Substitutions in a nanobody against mannose-1-phosphate guanylyltransferase (GDP) / mannose-6-phosphate isomerase

The target, mannose-1-phosphate guanylyltransferase (GDP) / mannose-6-phosphate isomerase (possibly one domain): MKKVTKCPWGNFEVLLDAPDHKVKRIVVEPGGCLSLQLHHLRSEHWFIVSGRGIAIVDGKKKSIRAGSSIDIPKKSKHRVQNSFDEVLVFIEVQTGDYCGDDDIERFEDKYGRI

The starting nanobody, numbered sequentially: EVQLLESGGGEVQPGGSLRLSCAASGFTISSASMSWYRQAPGKQREWVSTILKSGIIAYAESVKGRFTISRDNAKNTLYLQMSSLRAEDTAVYYCATYLRPYDSPYEDPDQAYWGQGTLVTVKP

Here is the predicted structure of the unmutated complex.
């Protein structure tokens, strides 16, 4: 059964879920901003499907748009911001020893989740 | 109401041991990741260890091999067994978790809850 998880910045859908990898489709609404976060047990690769945004990885900003990709090593602080007027959509591939959503440490959050 | 209450801090000689406890109420600790953090005077809060819902455990490199995180689900209590303590381990130790607030329309872990902390002092 298809499940879309609601978040304050948009939503995501899990496309594939296995013990050592997970694939999500992530939708960031205009004005949405994911928390500055890291994961202790997994790495991520982002491929931007549509829209625009700013990715931050280990304090470094990169403009992203359709076709962009970003590698996020394990334990790297990262976030994505959509300050534009279109929806930002990207595919996130997770790999590592554990890809559960409870492996998260948040440092900054526009929505007060810290 | 979610509450986290740390205890077990105190003064200890270098090389000594302490066990910290975090009594949880208002939720079941096995249903969320549970973490220890610490904050030394004048320093930023530092992650120490996490036990995930699955039971998988991660440690900060600075404590690996010396600290052991565990939980007792029957007592709804998180523990941190600290051994081979050093001066740099002196800090206020906090337990923390992420939980969905009672009235949140959102389904991902999205709110941090923190204890008030327990002081560990390793004497010089």
């Amino acid at each position: 059964m298809k499940k879309v998880t609601k978040c304050p910045w948009g939503n995501f859908e899990v496309l594939l879920d296995a013990p050592d990898h997970k694939v999500k489709r992530i939708v960031v609404e205009p004005g949405g901003c994911l928390s500055l976060q890291l994961h202790h047990l997994r790495s991520e690769h982002w491929f931007i499907v549509s829209g625009r945004g700013i990715a931050i990885v280990d304090g470094k900003k990169k403009s992203i748009r359709a076709g962009s990709s970003i590698d996020i090593p394990k334990k790297s602080k990262h976030r994505v911001q959509n300050s534009f007027d279109e929806v930002l959509v990207f595919i996130e591939v997770q790999t590592g020893d554990y890809c559960g959503d409870d492996d998260i440490e948040r440092f900054e959050d526009k929505y007060g989740r810290i | 109401e979610v509450q986290l209450l740390e205890s077990g801090g105190g003064e200890v000689q270098p090389g000594g041991s302490l066990r910290l406890s975090c009594a949880a109420s208002g939720f079941t600790i096995s249903s969320a990741s549970m973490s220890w953090y610490r904050q030394a005077p004048g320093k930023q809060r530092e992650w120490v260890s996490t036990i995930l819902k699955s039971g998988i455990i991660a440690y900060a490199e600075s404590v690996k091999g010396r600290f052991t995180i565990s939980r007792d689900n029957a007592k709804n209590t998180l523990y941190l067994q600290m051994s081979s303590l050093r001066a740099e381990d002196t800090a206020v130790y906090y337990c923390a978790t992420y939980l969905r607030p009672y009235d949140s329309p959102y389904e991902d872990p999205d709110q941090a809850y923190w204890g008030q902390g327990t002081l560990v002092t390793v004497k010089p």

All structures and binding changes were computed by a predictive model, and none was measured at the bench.

1. The mutant carrying A58V, Y98N, Y106A and A112L was predicted to compromise binding severely. It could not be placed reliably on the target. Binder Tyr98 had rested against target Ile104 and Arg106, and binder Tyr106 against target Lys6, Cys7 and Pro8. Losing both rings may have hurt, but no single substitution could be blamed.

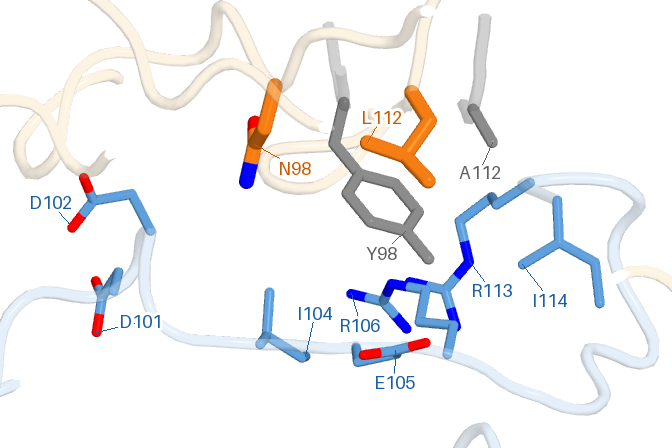
Y98N and A112L near target Ile104, Arg106, Arg113 and Ile114, with old side chains gray, new ones orange and target residues blue. Here and below, any dashes link polar atoms that lie close in one sampled model; some don't hold up in repeat predictions, and the text doesn't count them.

2. Taken together, P109D, D110L, Q111E and A112Q strongly disfavored predicted binding. This CDR3 stretch had followed target Gly112 to Ile114, hydrogen bonding to the backbone. The mutant gave no trustworthy complex, so its new contacts were unknown.

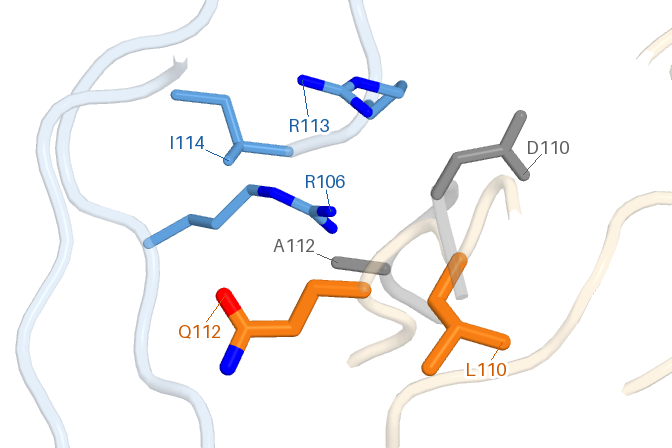
D110L and A112Q beside target Arg106, Arg113 and Ile114.

3. The D110E mutant was modelled as a weaker binder than the parent sequence. Binder Asp110 had lain against target Arg113, whereas the longer glutamate formed a salt bridge with target Arg106. Binder Ala112 meanwhile lost its backbone hydrogen bond to Arg113, which may have outweighed the new charge pair.

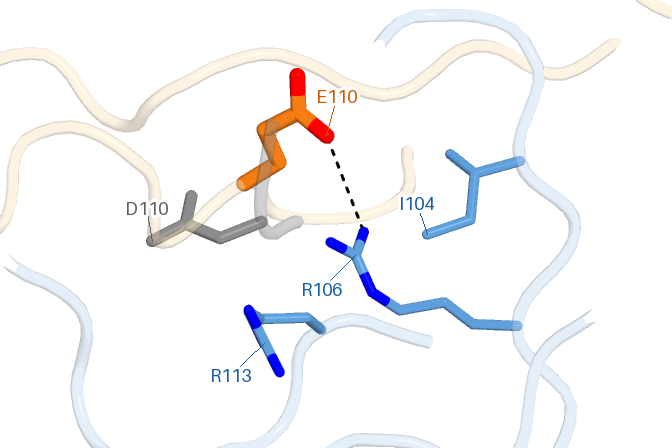
D110E with target Ile104, Arg106 and Arg113.

4. The outcome of S33D, Y98K, Y106V and E107R was a large predicted loss of binding. No dependable binding mode emerged. An acid at binder position 33 might repel the neighboring target Asp102, and two interface tyrosines were also gone, but these effects could not be separated.

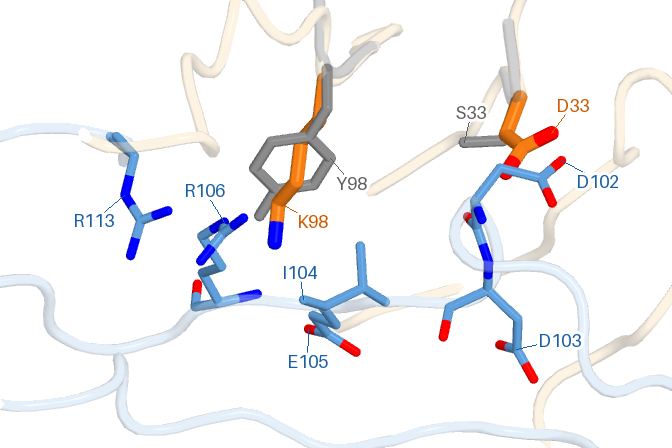
Y98K and S33D, laid onto the parent sequence's pose, near target Asp102, Ile104 and Arg106.

5. In the model, L52W, E107D, P109W and Q111K appeared to boost binding, and this mutant became the parent sequence. In CDR2, Trp52 kept the leucine's contacts with target Tyr98, Asp102 and Asp103, reached His40 and Leu41, and hydrogen bonded to the Asp102 backbone. In CDR3, Asp107 added packing against target Thr5 and Lys6 and a further bond to the Lys6 backbone. Binder Trp109 covered target Pro8 and Arg113, while binder Lys111 traded a bond to target Gly112 for contact with Arg113. The broad indoles plausibly buried more surface, though the credit belonged to the set.

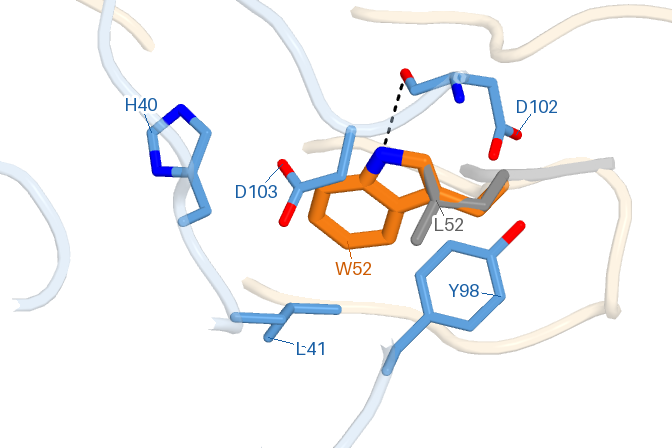
L52W among target His40, Leu41, Tyr98, Asp102 and Asp103.

6. Taken on its own, Y106A disfavored predicted binding. The binder's tyrosine had covered target Lys6, Cys7 and Pro8, and alanine made no lasting contact. Binder Asp107 and Asp108 also lost touch with target Thr5 and Phe12, respectively, suggesting that so short a side chain left the loop less well seated.

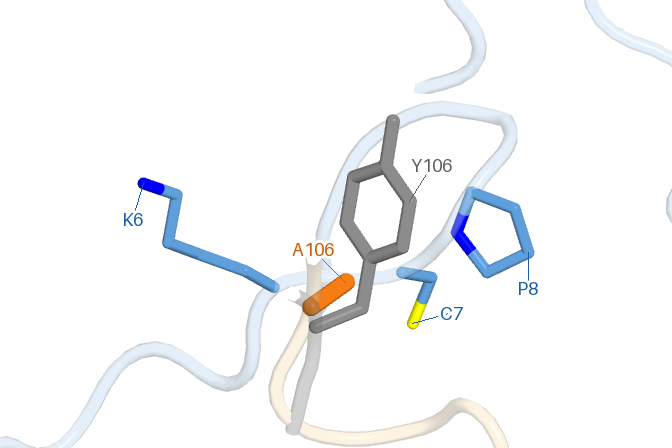
Y106A beside target Lys6, Cys7 and Pro8.

7. The K53Y mutant was predicted to bind more weakly than the parent sequence. This CDR2 residue kept its backbone hydrogen bond to target Asp102 but stopped packing against it, and binder Ser33 lost its own bond there. A flexible, positive lysine probably suited this acidic loop better than a ring.

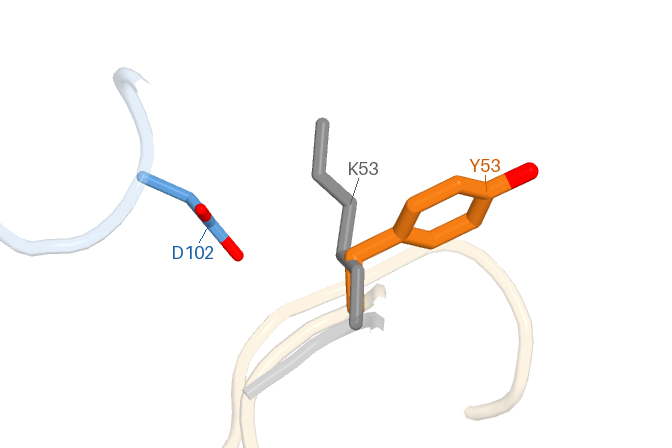
K53Y next to target Asp102.

8. The computed outcome of S33H was a loss of binding. In CDR1, histidine reproduced the serine's hydrogen bond and packing at target Asp102. Elsewhere, binder Asp108 gained a salt bridge to target Arg113, but contacts with target Tyr98 and Phe12 disappeared. The extra bulk may have shifted the binder.

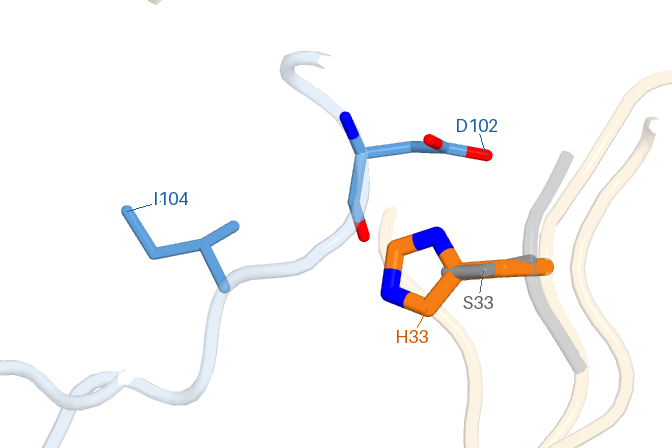
S33H with target Asp102 and Ile104.

9. By prediction, Y102A improved binding, and it was carried into the parent sequence. Neither tyrosine nor alanine at this CDR3 position touched the target consistently, so the contacts did not explain the gain.

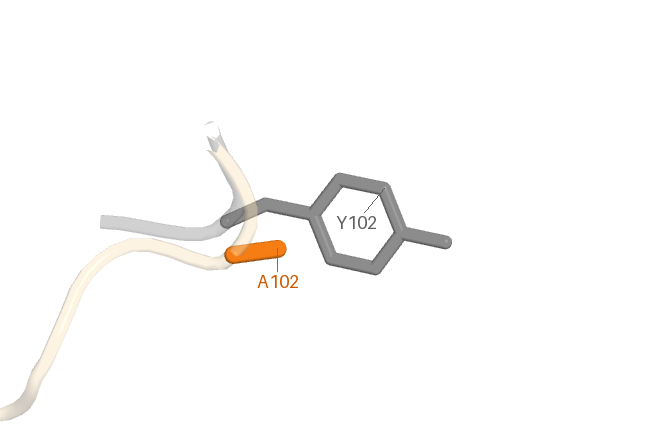
Y102A, with no target residue near enough to draw.

10. By itself, D107L appeared to disfavor binding in the model. Binder Asp107 had packed against target Thr5 and Lys6 and hydrogen bonded to the Lys6 backbone, whereas leucine only grazed Lys6. A carboxylate can accept a bond from a backbone amide and leucine cannot, which likely loosened this attachment.

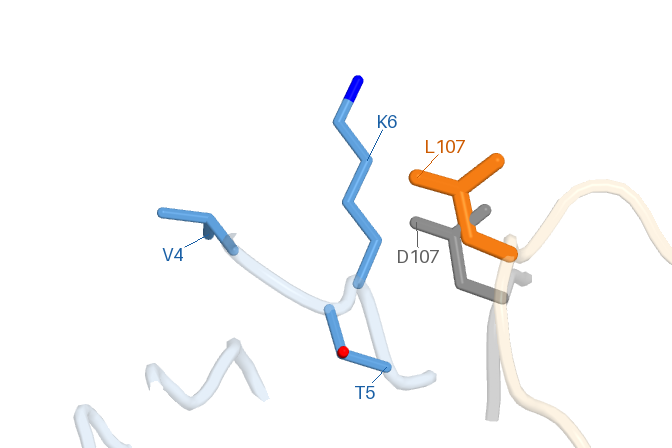
D107L alongside target Val4, Thr5 and Lys6.

11. The mutant with W52L, S54V, D107E and W109D was a far weaker predicted binder than the parent sequence. Binder Leu52 fell short of target His40 and Leu41, and binder Asp109 gave up nearly all the tryptophan's contact with target Pro8, Tyr111 and Arg113. Binder Val54 still met target Tyr98, and binder Glu107 gained a salt bridge to target Lys3, apparently too little to compensate.

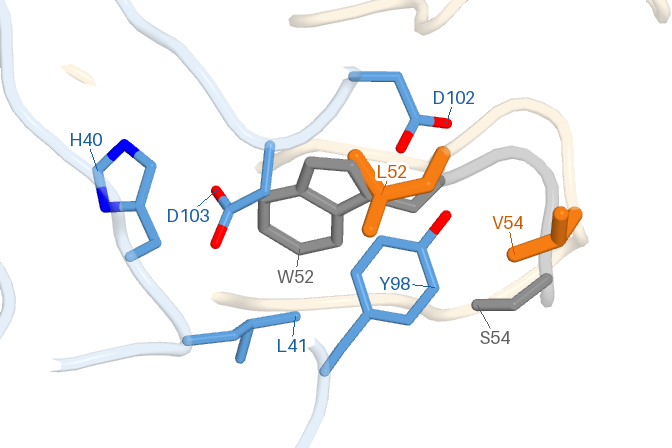
W52L and S54V near target His40, Leu41, Tyr98 and Asp102.

12. The result of S33I, W52R, D107L and D110E was a steep fall in predicted binding. The model found no convincing placement. D107L and D110E had each been unfavorable alone, and replacing binder Ser33 and Trp52 probably disturbed the hold on target Asp102 as well.

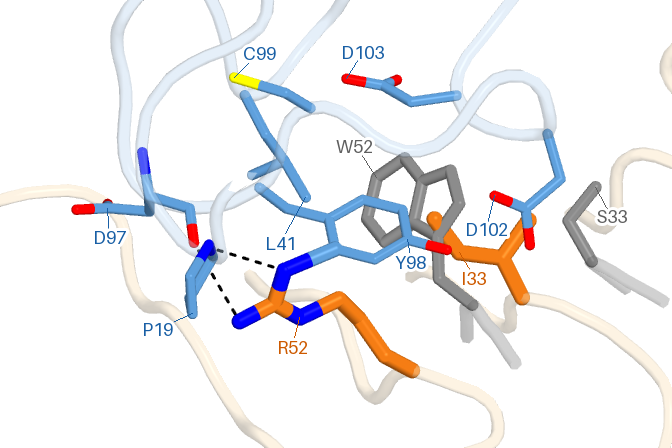
W52R and S33I near target Leu41, Tyr98, Asp102 and Asp103.

13. W109E appeared to compromise modelled binding. Glutamate kept contact with target Arg113 but formed no salt bridge, and it lost the packing against target Pro8 and Tyr111. That patch seemed to reward a broad aromatic face more than a complementary charge.

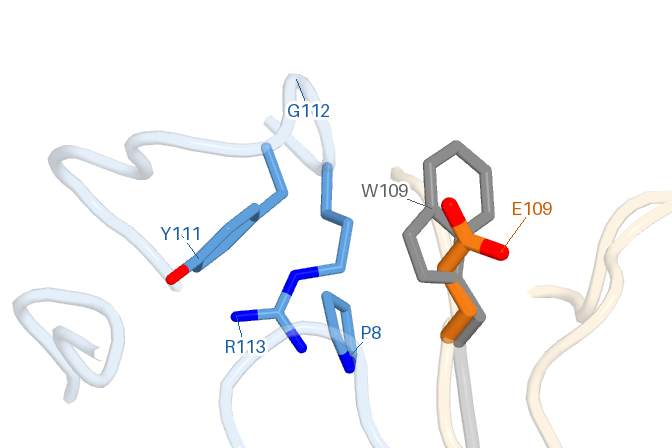
W109E beside target Pro8, Tyr111 and Arg113.

14. Taken alone, S54P favored predicted binding and joined the parent sequence. Proline lay against target Tyr98, as serine had. Over in CDR3, Asp108 gained salt bridges with target Arg106 and Arg113 while losing contact with Phe12. Proline may have stiffened CDR2 in a useful shape, though the local contacts did not establish that.

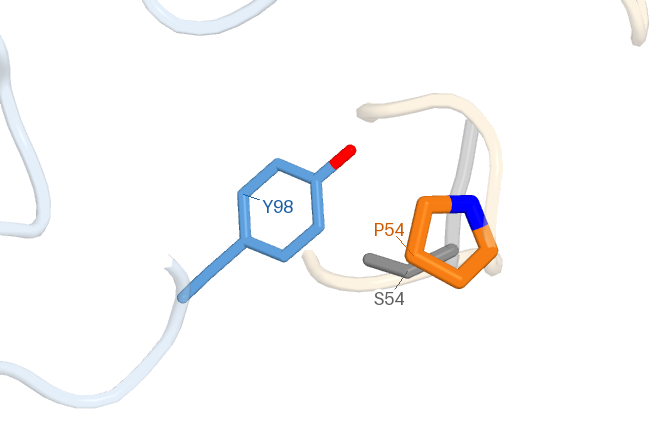
S54P against target Tyr98.

15. The Y106K mutant was about equal to the parent sequence in predicted binding and was not kept. Lysine only brushed target Lys6, and binder Asp107 lost its hydrogen bonds there, while binder Tyr98 gained contact with target Ile104. That gain may have compensated, but the contacts did not clearly explain why lysine was tolerated when alanine, in an earlier parent sequence, was not.

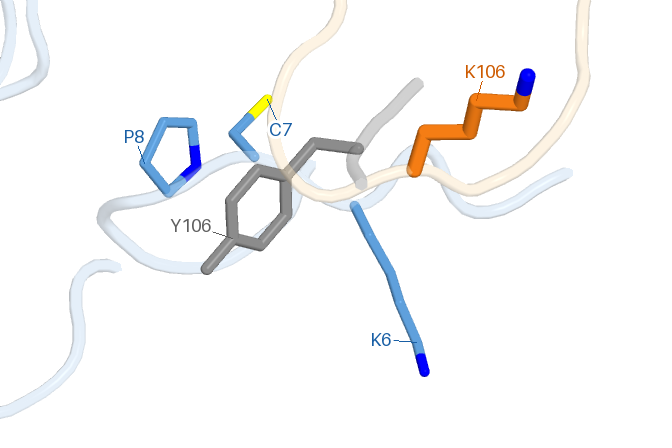
Y106K beside target Lys6, Cys7 and Pro8.

16. The outcome of A58E was a large loss of computed binding. Binder Ala58 had just reached target Leu41, whereas glutamate hydrogen bonded to target His40 and formed a salt bridge with Lys75. Binder Tyr98 lost its packing against target Glu105, which hardly accounted for so large a drop. Crowding, or the cost of partly burying a charge, may have contributed.

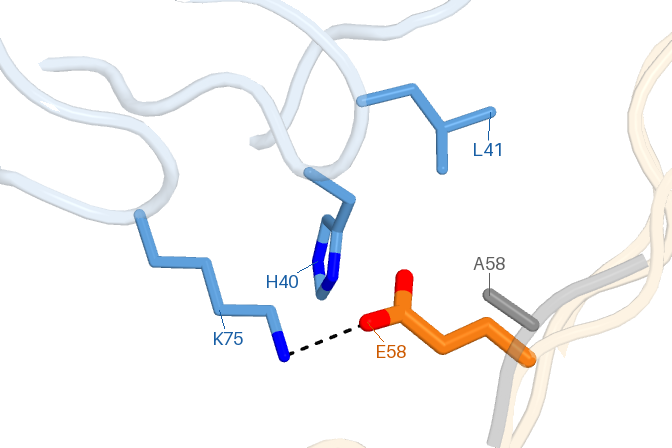
A58E with target His40, Leu41 and Lys75.

17. Together, W52L, D110L, K111E and A112E were predicted to impair binding severely. Binder Leu52 again missed target His40 and Leu41, and binder Leu110 stayed peripheral. Binder Glu111 and Glu112 lost, respectively, close packing and a backbone hydrogen bond with target Arg113, and the salt bridge from binder Asp108 to target Arg106 broke. The damage was probably shared between CDR2 and CDR3.

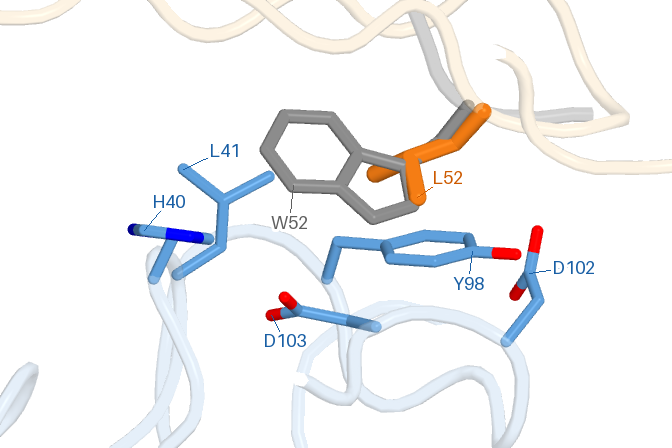
W52L among target His40, Leu41, Tyr98, Asp102 and Asp103.

The best design was mutant 14, carrying L52W, S54P, Y102A, E107D, P109W and Q111K. Its interface was modelled with confidence, and it was predicted to bind far better than the starting nanobody.

Its sequence: EVQLLESGGGEVQPGGSLRLSCAASGFTISSASMSWYRQAPGKQREWVSTIWKPGIIAYAESVKGRFTISRDNAKNTLYLQMSSLRAEDTAVYYCATYLRPADSPYDDWDKAYWGQGTLVTVKP

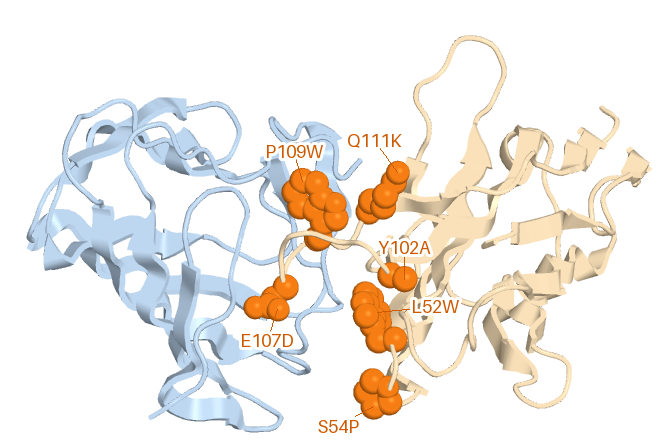
The final complex, with the target pale blue, the binder pale orange and side chains that differ from the start as orange spheres.

Around target His40, Leu41, Tyr98 and Asp102, the predictions favored a binder with a large aromatic at 52, lysine at 53, proline at 54, and small residues at 33 and 58. The case for Trp52 rested on its contacts and on combined substitutions only. Framework Tyr37 and Trp47 and CDR2 Ile56 also touched the target but were never varied.

In CDR3, they favored Asp107 for bonding to the target's Lys6 backbone, Trp109 for covering target Pro8, Tyr111 and Arg113, and alanine over tyrosine at 102. Binder Tyr98, Asp108 and Ala112 held target Arg106 and Arg113 through hydrogen bonds and salt bridges, while binder position 106 accepted tyrosine or lysine better than alanine.

The predictions argued against glutamate at binder positions 58, 109 and 110, leucine at 107, and rings at 33 or 53. A new salt bridge was not enough to justify a substitution, since several mutants gained one and still lost predicted binding.